# A minibinder against a Vallitalea isochorismatase

The starting design is a 66-residue minibinder that lays one of its strands alongside a strand of the target, an isochorismatase from Vallitalea, while side chains from its sheet reach a nearby target helix. All structures and binding effects here are model predictions, and experiments might show something different.

Target sequence: MKRAYLLIDYVYDFIDDQGVLSLGKRGQAIRPNILKVINDIKEKDETLYVCNDNHEKESYNYSPESKLFPLHCNKKGSKLAIDEELFSQIMPKRTYNISKVMYSSFNGTVLNLVLQQQGIRELVLMGVCTDICVLHTAIDAYNLGYEITVISDCCCGLTDEGHQFAINHFRNTLGANIITSKDI

Starting binder: MTFYLELLDNGSIRVYVEVEDDGGTRDFKPYELAAFLEKYPDYSEEEIREKLRESPSGRNAFFEER

On binder strand 3, R26 pairs its backbone with target T95 and N97, and binder D21, T25 and D27 also hydrogen-bond to N97. Binder F28 spans target Y96 and I98 on the strand and V110 and V114 on the helix. Binder T2, Y4, Y16, N60 and F62 meet that helix as well. Each trial alters the parent, meaning the best design so far, and every replacement is in the binder.

## Around target Y96

Trial 1, R26A, is disfavored by the calculation. Alanine keeps the backbone hydrogen bonds to target T95 and N97 and still touches Y96, while binder F62 loses contact with target L113. Since the strand pairing survives, the long arginine side chain probably contributes something of its own, perhaps fuller cover of the Y96 ring.

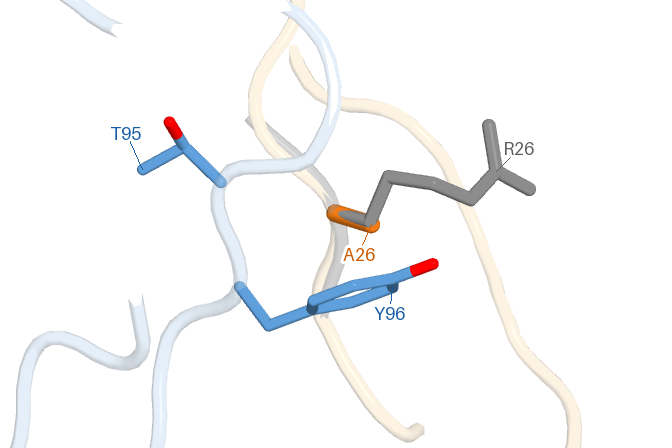
R26A near target T95 and Y96, with the old side chain in gray, the new one in orange and target residues in blue. These views use one predicted model apiece and draw its polar contacts as dashes; only those that persist from model to model count as bonds in the text.

Trial 2, E18Y, is predicted to weaken binding greatly. The glutamate, on strand 2, only grazes target Y96, yet with tyrosine the binder cannot be placed reliably. A bulky ring may not fit there, but there are no dependable contacts to confirm this.

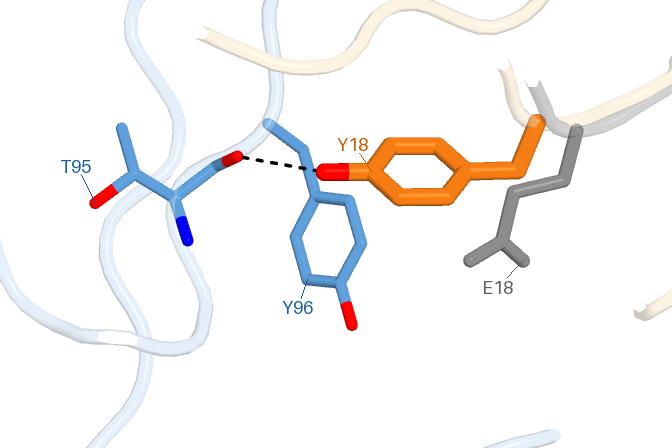
E18Y beside target T95 and Y96.

## The target helix and the neighboring strand

In trial 3, the calculation disfavors Y4V. On strand 1, the tyrosine lies across target V110, L113, V114 and Q117 and hydrogen-bonds to Q117. Valine loses that bond and the contact with V110. Binder E6 and Y16 now reach target L113, but T2, F28 and F62 each give up some packing. A short, branched side chain apparently cannot match the ring's reach.

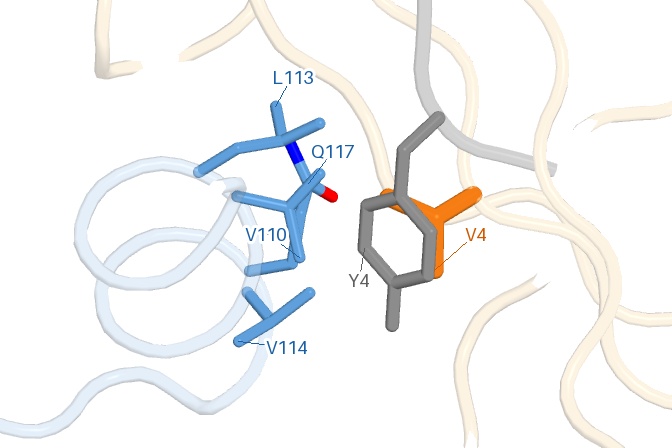
Y4V with target V110, L113, V114 and Q117.

Trial 4, F62Y, leaves predicted binding about the same and is not kept. Either ring, on strand 4, rests against target L113 and Q117, and the added hydroxyl finds no hydrogen-bond partner on the target.

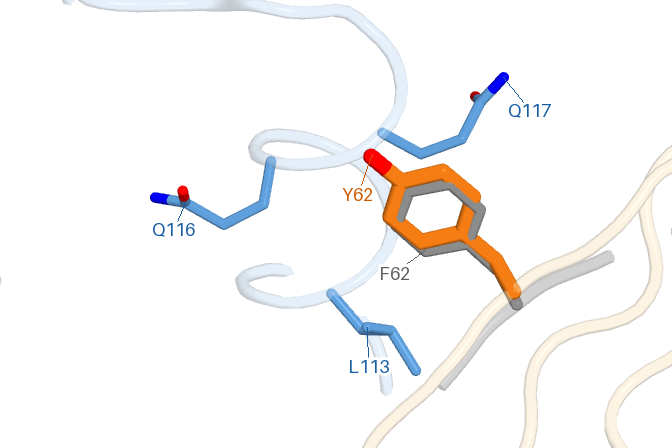
F62Y near target L113, Q116 and Q117.

E18D, in trial 5, is predicted to weaken binding. Aspartate keeps the charge on a shorter side chain, and both residues merely brush target Y96. Reach may matter, though the contacts do not explain the difference.

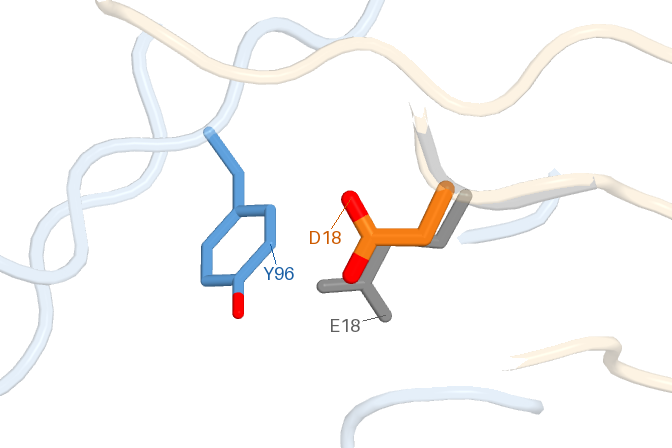
E18D next to target Y96.

Trial 6, N60M, is disfavored by the calculation. The asparagine on strand 4 sits against target L113, whereas methionine only skims Q117. Binder T2 loses target Q117 and binder F62 loses L113, although binder Y16 and F28 gain target L113 and Y49, respectively. Extra hydrophobicity seems of little use when the side chain does not settle onto the surface.

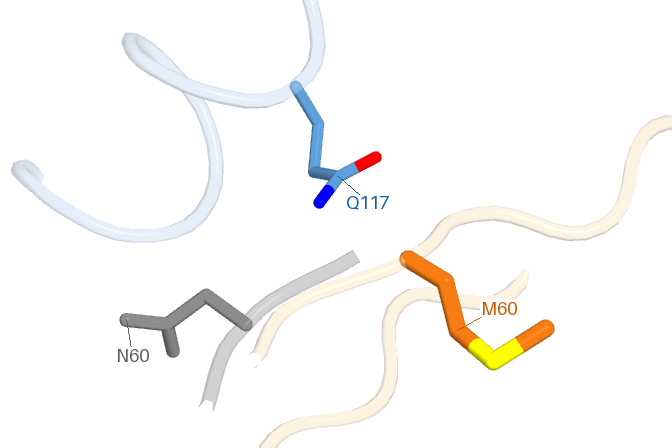
N60M near target Q117, with the old binder overlaid on the new pose.

## The strand pairing and the sheet behind it

Trial 7, D27S/D42Q, is predicted to strengthen binding. On strand 3, D27 hydrogen-bonds to target N97, which serine hardly contacts. Position 42 lies in a loop and has no lasting contact with the target before or after. Each replacement removes a negative charge, which might improve electrostatics or lower the cost of shedding water. The contacts leave the gain unexplained, and neither replacement can be credited alone. Both pass into the new parent.

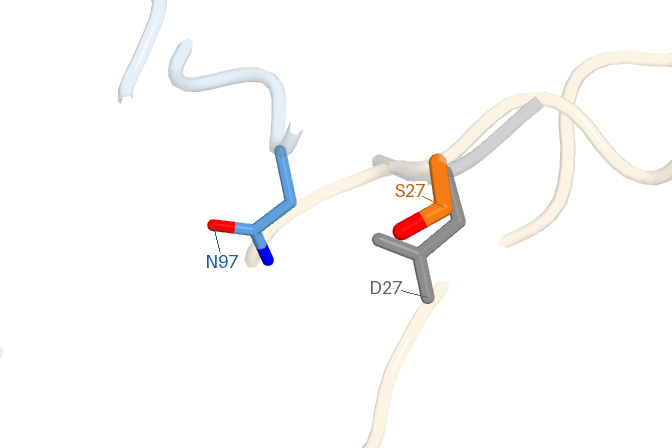
D27S beside target N97.

The calculation strongly disfavors trial 8, Y4K/E18D. In the parent, Y4 covers the target helix and E18 now leans on target Y96, but the variant has no trustworthy bound arrangement. Lysine would bring a charge to a largely hydrophobic patch, a plausible penalty. However, E18D is disfavored alone in trial 5, so both may contribute.

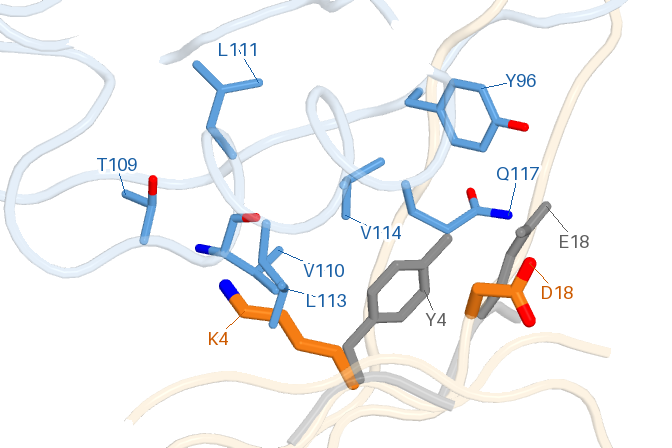
Y4K/E18D overlaid on the parent's pose, with target residues including Y96, V110, L113, V114 and Q117.

Trial 9, M1Q/T25S, is essentially neutral in the calculation, so the parent stays. Neither residue at position 1 engages the target steadily. On strand 3, serine preserves threonine's packing with target M91 and T95 and its hydrogen bond to N97, suggesting that the methyl group is dispensable. Binder E18 slips off target Y96 without an evident net cost.

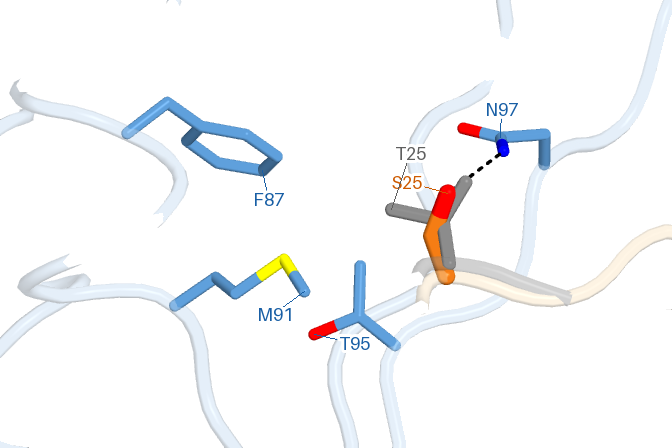
T25S among target F87, M91, T95 and N97.

Trial 10, Y16F/R26A, is predicted to weaken binding. Phenylalanine on strand 2 still meets target V110, and alanine retains the strand pairing and contact with Y96. Binder E18 loses its packing with target Y96, as does binder F62 with L113. The resemblance to trial 1 suggests that R26A could account for the loss, but the effect of Y16F is not isolated.

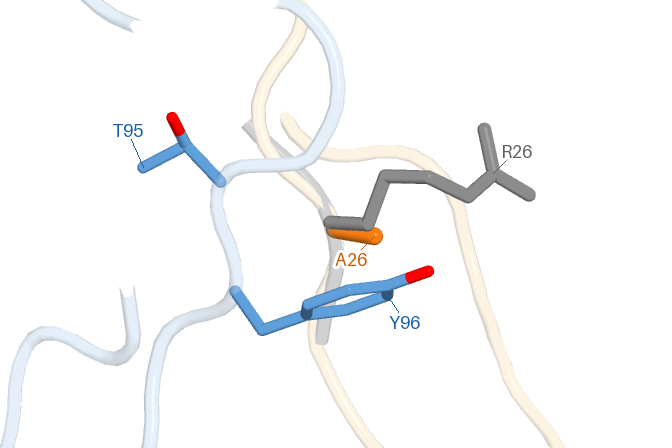
R26A alongside target T95 and Y96.

## Around target Q117

In trial 11, F62H is favored by the calculation. Phenylalanine lies against target L113 and Q117. Histidine gives up L113 but stays on Q117 and adds hydrogen bonding to it, including through backbone. Binder Y4 shifts its hydrogen bond from target Q117 to Q118, binder Y16 gains L113 and binder F28 gains Y49, while binder T2 leaves Q117.

Histidine carries its polar atoms within a compact ring, which may suit this glutamine better than phenylalanine's nonpolar ring or tyrosine's distant hydroxyl. F62H joins D27S/D42Q in the parent.

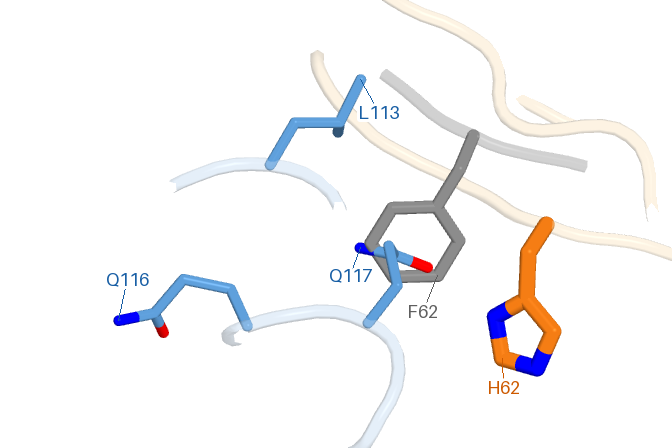
F62H with target L113, Q116 and Q117.

Trial 12, Y4K/E18Q, is predicted to weaken binding sharply. The parent's Y4 contacts target L113, V114, Q117 and Q118, and its E18 now both touches and hydrogen-bonds to target Y96. The variant's placement is too uncertain to compare contacts. Lysine is the common factor with trial 8, making a charge on the helix the likely problem, although Y4K is not tested alone.

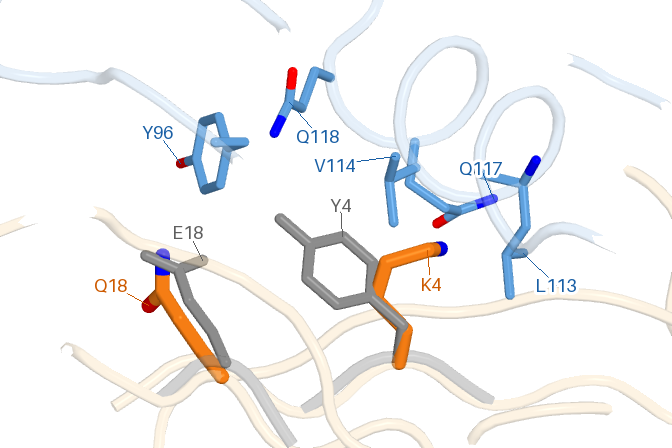
Y4K/E18Q overlaid on the parent's pose, with target Y96, L113, V114, Q117 and Q118.

## Binder strand 3 and the loop before it

Trial 13, R26F/F28L, is strongly disfavored by the calculation. Position 26 keeps its backbone pairing and its contact with target Y96. F28 touches target Y49, Y96, I98, V110 and V114, whereas leucine reaches only the valines. Losing this bridge between the target's strands and helix is a plausible cause, though removing the arginine may also cost something.

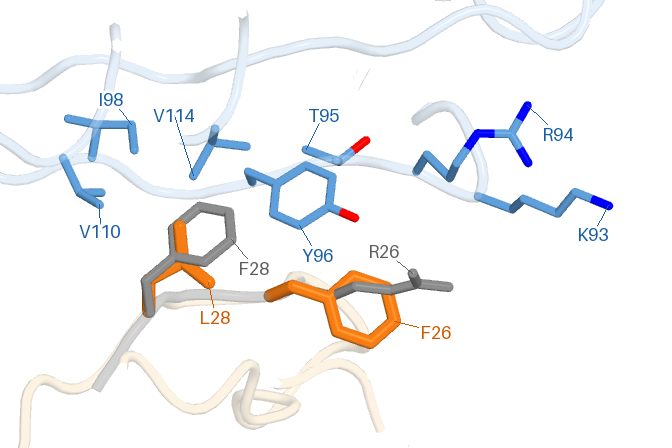
R26F/F28L with target residues including T95, Y96, I98, V110 and V114.

G23N, in trial 14, is predicted to weaken binding greatly. Either loop residue makes only glancing contact with target M91, so local contacts offer no explanation. Farther away, binder Y4 moves its hydrogen bond back from target Q118 to Q117, binder F28 loses Y49, and binder H62 loses the backbone hydrogen bond with Q117. Glycine may permit a loop shape that positions the rest of the sheet.

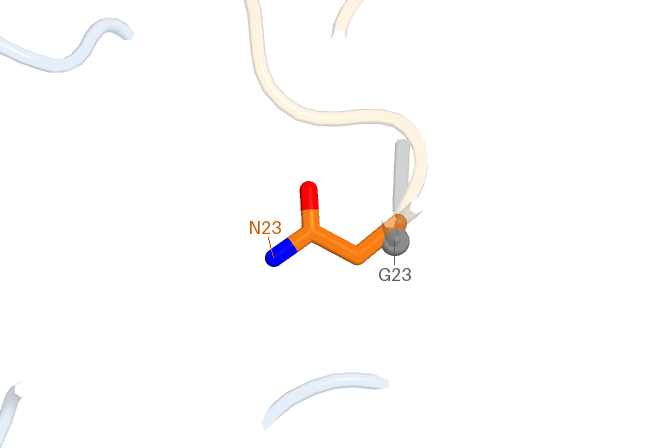
G23N, with no target residue close enough to be drawn.

The calculation heavily disfavors trial 15, Y16F/F28I. Position 16 keeps target V110 and L113, while isoleucine at 28 retains Y96, V110 and V114 but loses Y49 and I98. Binder N60 also leaves target L113. New hydrogen bonds from binder L5 to target Q117 and binder R26 to Y96, plus binder E6 touching L113, do not compensate. Together with trial 13, this suggests that position 28 needs the span of an aromatic ring, although each trial includes a second replacement.

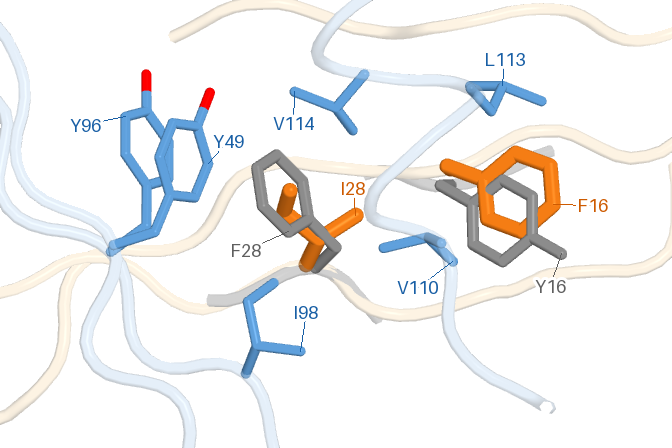
Y16F/F28I with target Y49, Y96, I98, V110, L113 and V114.

## The whole interface

The best design is that of trial 11, carrying D27S/D42Q/F62H. The calculation favors it by a large margin over the start, and its interface is predicted with confidence.

Final binder: MTFYLELLDNGSIRVYVEVEDDGGTRSFKPYELAAFLEKYPQYSEEEIREKLRESPSGRNAHFEER

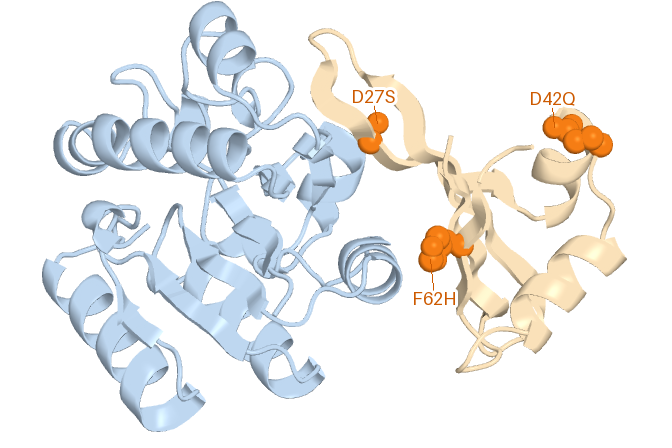
The final complex, with the target in pale blue, the binder in pale orange and side chains that differ from the start as orange spheres.

The predictions favor a binder that pairs a strand with target T95 and N97 and covers the adjacent hydrophobic surface with aromatic rings. Binder F28 bridges the target's strands and helix, while Y4, supported by Y16, lies along the helix. Near target Q117, a compact hydrogen-bonding histidine at binder position 62 is preferred to phenylalanine or tyrosine.

Around these binder residues, the predictions favor arginine over alanine at 26, glutamate over aspartate or tyrosine at 18, asparagine over methionine at 60, and glycine over asparagine at 23. A small hydroxyl-bearing residue appears sufficient at 25, and neutral S27 and Q42 are favored as a pair. The changes to avoid, as the predictions suggest, are shrinking or charging position 4, putting a branched aliphatic residue at 28, and assuming that lightly touching positions such as 18 and 23 have room for more bulk.